Designing a minibinder for holo-ACP synthase

The target is holo-ACP synthase from a Chloroflexota bacterium.

Target sequence: MPQPSGWGAGNTRQTKSPVTQHMDRLEVRTGIDLVRLAEFQHSLQDGGEALLRRLFHPSEVQGASVERLAGIFAAKEAAYKALSLPKGDWHVIEIRYTPDGKPSLAFGPEYDASRVVSCDLSISHHGEYVVASVVALLRA

Starting binder: MPEVSREIQFAISKAALRRIARRNGLSPGEVRRLWREIARRFTESYPEVGRDPAFQALLARPTR

All structures here are computer models, and the binding outcomes are predicted from them rather than measured.

Suppose we introduce R23M/E30D/R33Y into the binder. What happens to binding? R23, on the first helix, hydrogen-bonds to target S118 and forms a salt bridge with target D120. On the second helix, E30 grazes target L26 and R33 hydrogen-bonds to its backbone.

Prediction: Binding decreases. The variant has no reliable pose. Methionine cannot form a salt bridge, a plausible cost, though the edits cannot be judged separately.

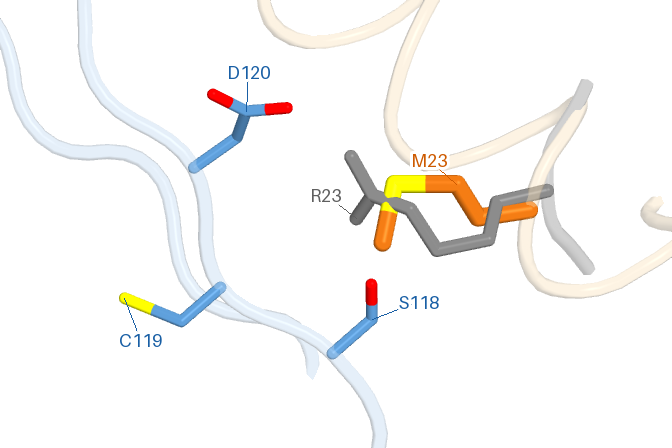
R23M laid onto the earlier pose near target S118, C119 and D120, with the old side chain gray, the new one orange and target residues blue. Here and below, any dashes link polar atoms that lie close in one sampled model; only those that persist from model to model count as bonds in the text.

How should E3A/R23V/L34I rank against the running best, still the starting binder? E3 sits in the opening loop without a lasting contact, R23 holds target S118 and D120, and second-helix L34 rests on target V28 and L137.

Prediction: Below it. The model cannot place this variant with confidence. Valine also removes R23's polar bonds, and isoleucine's branching near the backbone may fit poorly at 34.

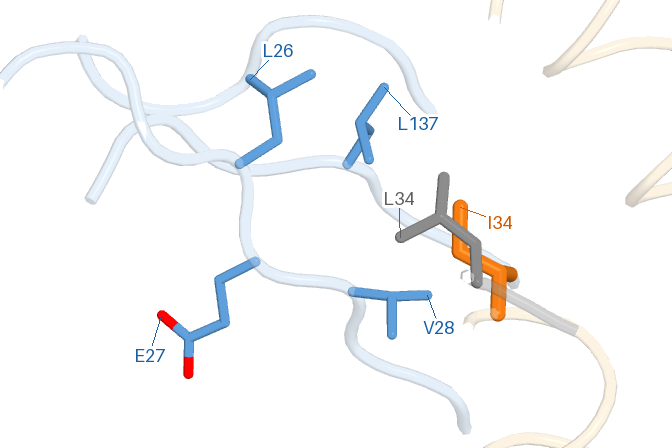
L34I beside target L26, E27, V28 and L137.

Is E3K/A16S a stronger binder than the running best? E3 has no regular partner, while first-helix A16 lies against target V135.

Prediction: No, about equivalent. K3 stays free. S16 keeps the V135 contact and hydrogen-bonds to target D120, but binder I12 and R19 lose backbone hydrogen bonds with target S122 and L121, respectively. Gain and loss may cancel.

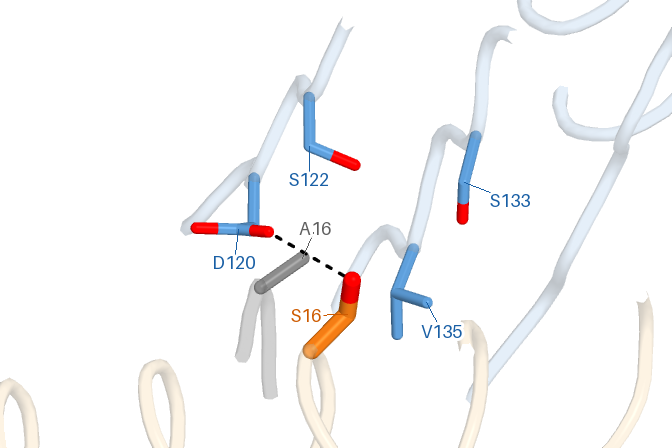
A16S among target D120, S122, S133 and V135.

Does I8V/I12V weaken binding? Both sit on the first helix. I8 touches target H126, while I12 covers target S122, V131, A132 and S133 and makes a backbone hydrogen bond with S122.

Prediction: Yes, it does. No dependable pose emerges. Each edit removes a carbon, so the helix may no longer fill the space against the target's strands.

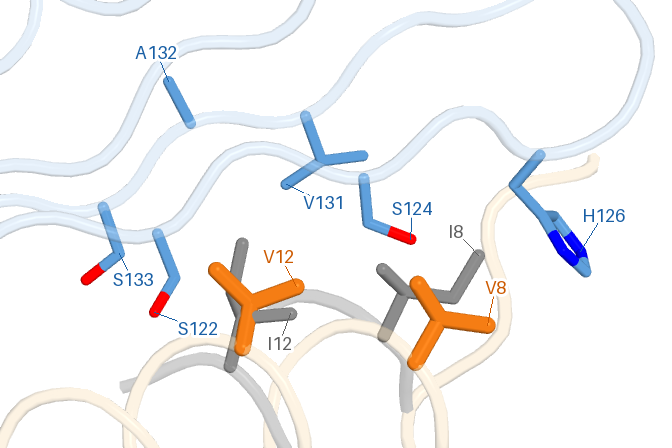
I8V and I12V with target S122, S124, H126, V131, A132 and S133.

What happens to binding with Q9R/L17I/R33N? On the first helix, Q9 leans on target I32 and L17 brushes target V135. R33 bonds to the backbone of target L26.

Prediction: Binding decreases. The pose is uncertain. Arginine may be awkward beside the nonpolar I32, or asparagine too short to replace R33.

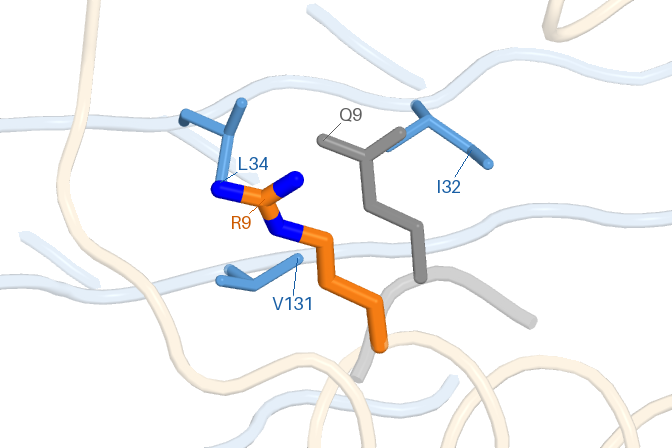
Q9R near target I32, L34 and V131.

Where should S27T/L34W rank against the running best? S27, in the loop after the first helix, has no steady contact. Binder L34 sits on target V28 and L137.

Prediction: Below it. The model settles on no clear pose. Since S27T is a mild edit off the interface, the bulk of tryptophan is the likelier problem.

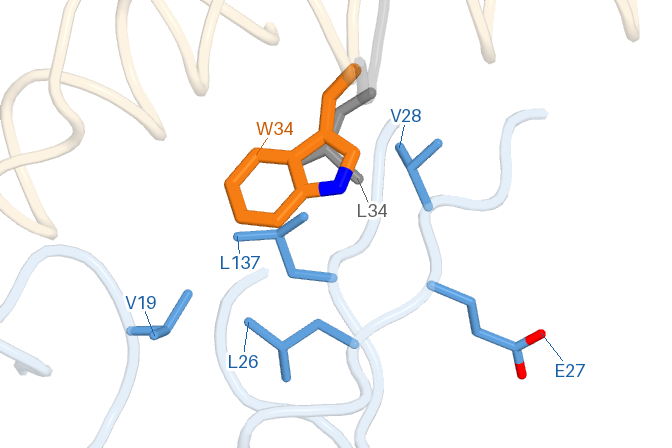
L34W with target V19, L26, E27, V28 and L137.

Is E30Q/L34R a stronger binder than the running best? E30 only skims target L26, while binder L34 covers the nonpolar patch at target V28 and L137.

Prediction: No, weaker. There is no trustworthy pose. Putting a charge on that patch is probably costly, although E30Q may contribute.

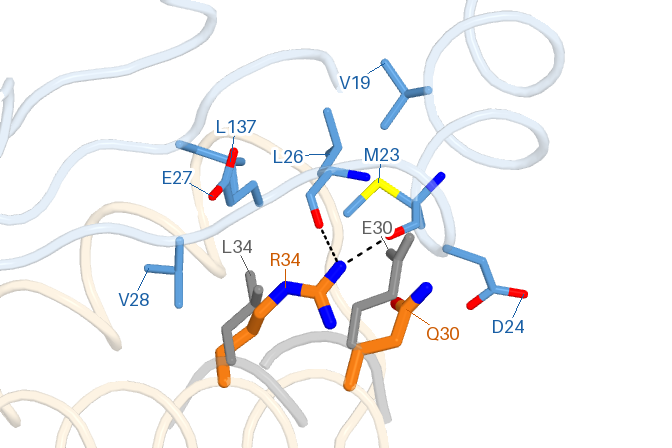
L34R and E30Q near target V19, M23, D24, L26, E27, V28 and L137.

Does A16G weaken binding? The edit removes the methyl group that rests on target V135.

Prediction: No, it strengthens it. G16 makes only glancing contact with target D120 and V135, and the pose shifts. Binder I20, N24 and L34 gain contacts with target A136, L137 and L26, respectively. Binder I8 leaves target H126, and I12 loses its packing on target V131 and its bond with target S122. Glycine usually destabilizes helices, but here it may allow a seating that alanine and serine obstruct. A16G becomes the running best.

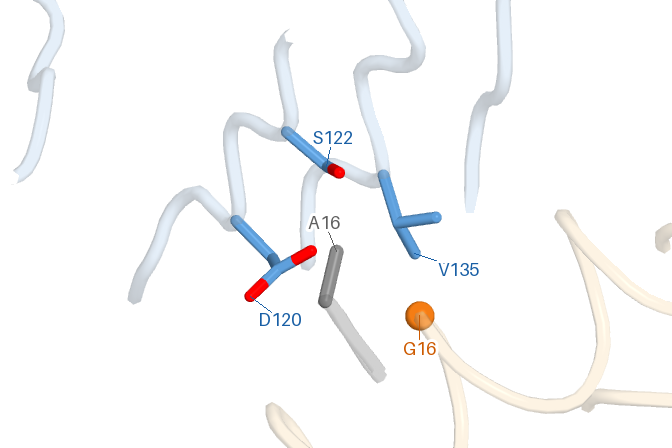
A16G beside target D120, S122 and V135.

Suppose we add R19Y/E30A/L34I. What happens to binding? First-helix R19 forms a salt bridge with target D120, E30 grazes target L26, and binder L34 now lies along target L26, E27 and V28.

Prediction: Binding decreases sharply. The variant cannot be placed reliably. Tyrosine removes the charge paired with D120, a likely cost, and L34I may add to it.

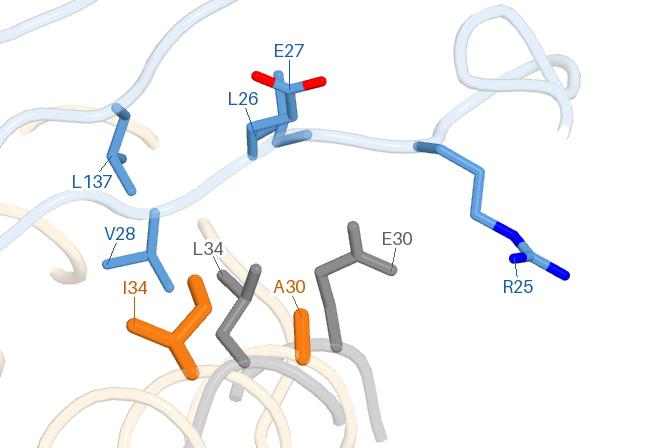
L34I and E30A near target R25, L26, E27, V28 and L137.

How should V4I/S13Q rank against the running best? V4, in the opening loop, touches target L34. First-helix S13 just reaches target I32 and V135.

Prediction: Above it. I4 extends to target H126 and V131, Q13 lies against target T30, and binder R41 gains a hydrogen bond to the backbone of target V28. Some contacts go, including binder E37's salt bridge with target R29. The larger side chains may fill gaps, though neither can take sole credit. Both edits carry forward.

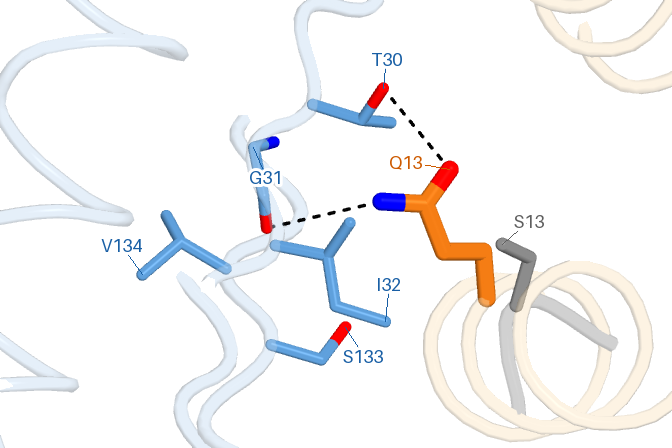
S13Q with target T30, G31, I32, S133 and V134.

Is E3P a stronger binder than the running best? E3 still has no lasting hold on the target.

Prediction: No, about equivalent. P3 only brushes target Y129, probably too lightly to matter.

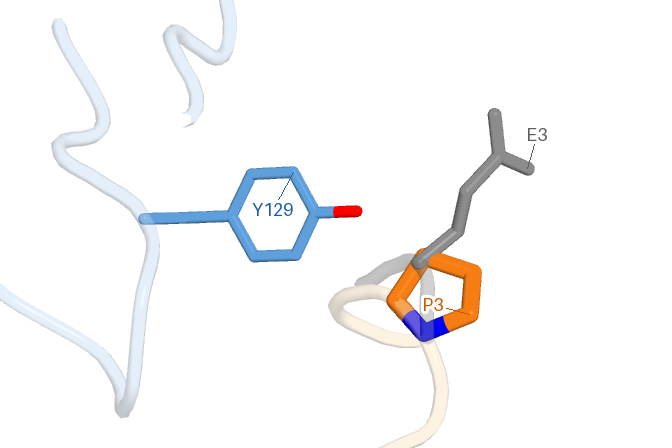
E3P near target Y129.

Does Q13R/R33I/E37A weaken binding? Q13 rests on target T30, R33 bonds to the backbone of target L26, and second-helix E37 lies on target V28.

Prediction: Yes, by a large margin. R13 hydrogen-bonds to target T30 and reaches target I32. But I33 trades the backbone bond for contact with target M23, A37 hardly reaches V28, and binder N24 leaves target L137. A looser grip on the target's L26 to V28 stretch may outweigh the gains.

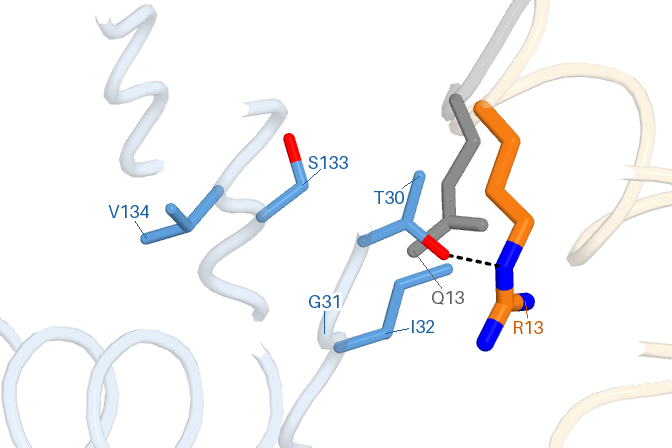
Q13R with target T30, G31, I32, S133 and V134.

What happens to binding with R19E/E30L? R19 pairs with target D120, and E30 now touches target H22.

Prediction: Binding drops steeply. E19 stays against D120 without a salt bridge, L30 just grazes target L26, and binder N24 loses target L137. Placing an acid beside an acid is the likeliest cause, and fits the earlier loss when R19 became tyrosine.

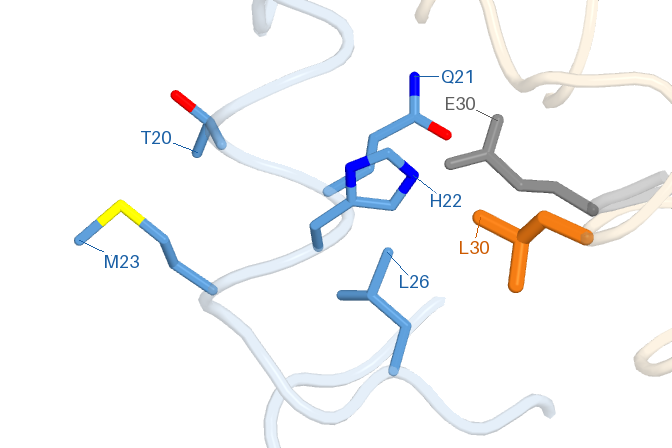
E30L near target T20, Q21, H22, M23 and L26.

Where should I12M/R41Q/G50R rank against the running best? I12 now only skims target S122, V131 and S133. Second-helix R41 bonds to the backbone of target V28 but sits near the like-charged target R29. G50, on the third helix, has no steady contact.

Prediction: Above it. M12 settles onto target S122, S124, V131 and S133. Q41 keeps the backbone bond, adds a hydrogen bond to target T30 and removes the charge conflict, while R50 stays free. Methionine's reach and glutamine's neutrality may both help. This variant becomes the running best.

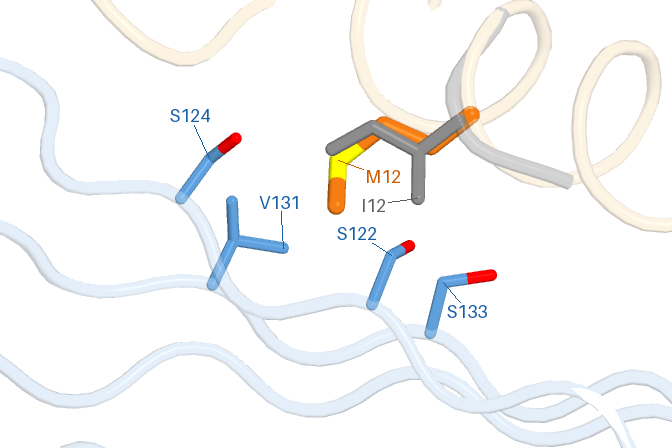
I12M with target S122, S124, V131 and S133, the earlier binder laid onto the variant's pose.

Is S27P a stronger binder than the running best? Loop residue S27 has no regular partner on the target.

Prediction: No, about equivalent. P27 has none either, and although binder N24 loses contact with target L137, the loop seems to tolerate proline.

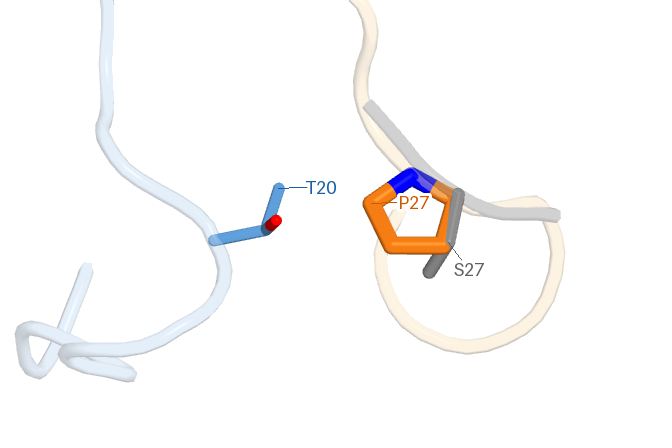
S27P near target T20.

Does E37Q/I38V/S45R weaken binding? All are on the second helix. E37 touches target V28, I38 rests on target V28 and T30, and S45 has no lasting contact.

Prediction: No, it strengthens it. Q37 lies along target E27 and V28 and hydrogen-bonds to the V28 backbone, V38 keeps the old contacts, and R45 bonds to the backbone of target T30. Binder Q13 also gains hydrogen bonds to target T30 and S133. Unlike glutamate, glutamine and arginine can donate hydrogen bonds to a strand's exposed carbonyls, which may explain the gain. The edits carry forward together.

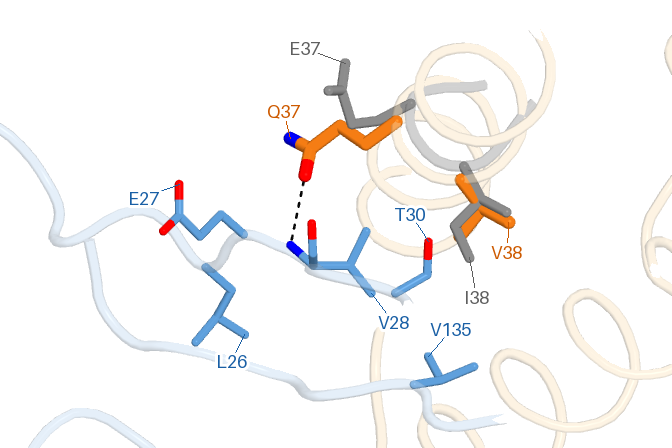
I38V and E37Q beside target L26, E27, V28, T30 and V135.

Suppose we introduce P2Q/M12G/L34H. What happens to binding? P2, in the opening loop, brushes target Y129. M12 spans target S122, S124, V131 and S133, and binder L34 rests on target E27 and V28.

Prediction: Binding decreases. Q2 has no steady contact, and G12 keeps only a faint touch on target S133. H34 adds target L26 and L137, but that probably cannot offset the space methionine leaves empty.

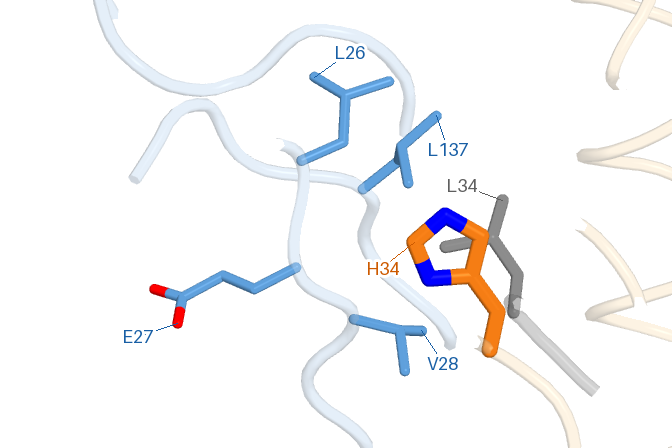
L34H with target L26, E27, V28 and L137.

How should E3P/Q56R rank against the running best? Neither E3 nor Q56, on the fourth helix, keeps contact with the target.

Prediction: About level. P3 again grazes target Y129 and R56 stays free, leaving the interface much as it was.

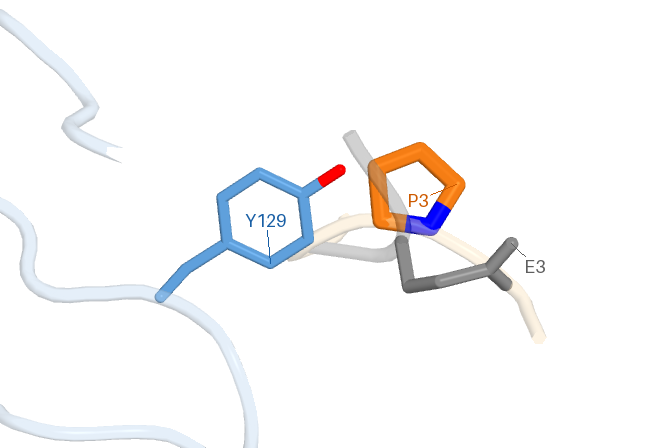
E3P beside target Y129.

The best design overall carries V4I/I12M/S13Q/A16G/E37Q/I38V/R41Q/S45R/G50R. It is predicted to bind far better than the start, with a confidently modelled interface.

Final binder: MPEISREIQFAMQKAGLRRIARRNGLSPGEVRRLWRQVARQFTERYPEVRRDPAFQALLARPTR

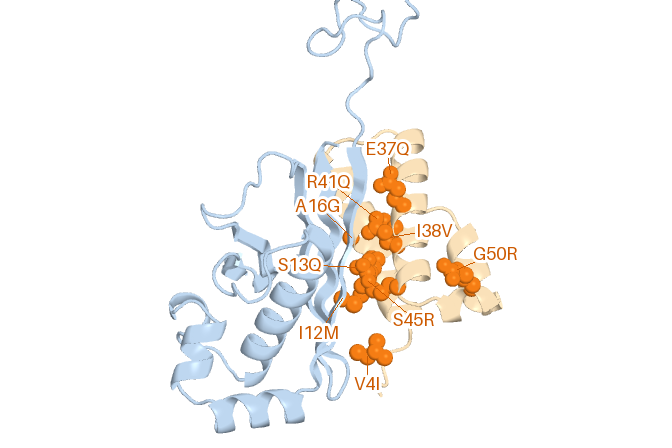
The final complex, with the target pale blue, the binder pale orange and side chains that differ from the start as orange spheres.

The predictions favor a first helix fitted closely to the target's strands. That means glycine at binder 16, the only gain traced to a single edit, and substantial nonpolar side chains at 4, 8, 12 and 20, covering target H126, V131, S133 and L137. Glutamine at 13 bonds to target T30 and S133, arginines at 19 and 23 pair with target D120, and N24 bonds to target S118.

On the second helix, they favor hydrogen-bond donors facing the target backbone from L26 to T30: R33, Q37, Q41 and R45. Between these, binder L34 and V38 supply nonpolar contact around target V28.

The models argue against an acid beside target D120, shrinking binder position 12, or replacing binder R19, R23, R33 or L34, and they hint that a positive charge near target R29 is unhelpful. These lessons come from combined edits, so each is tentative. Even the lightly engaged binder E30 changes only in variants predicted to be weaker. Binder positions 3, 27 and 56 accept the edits tried with little predicted effect.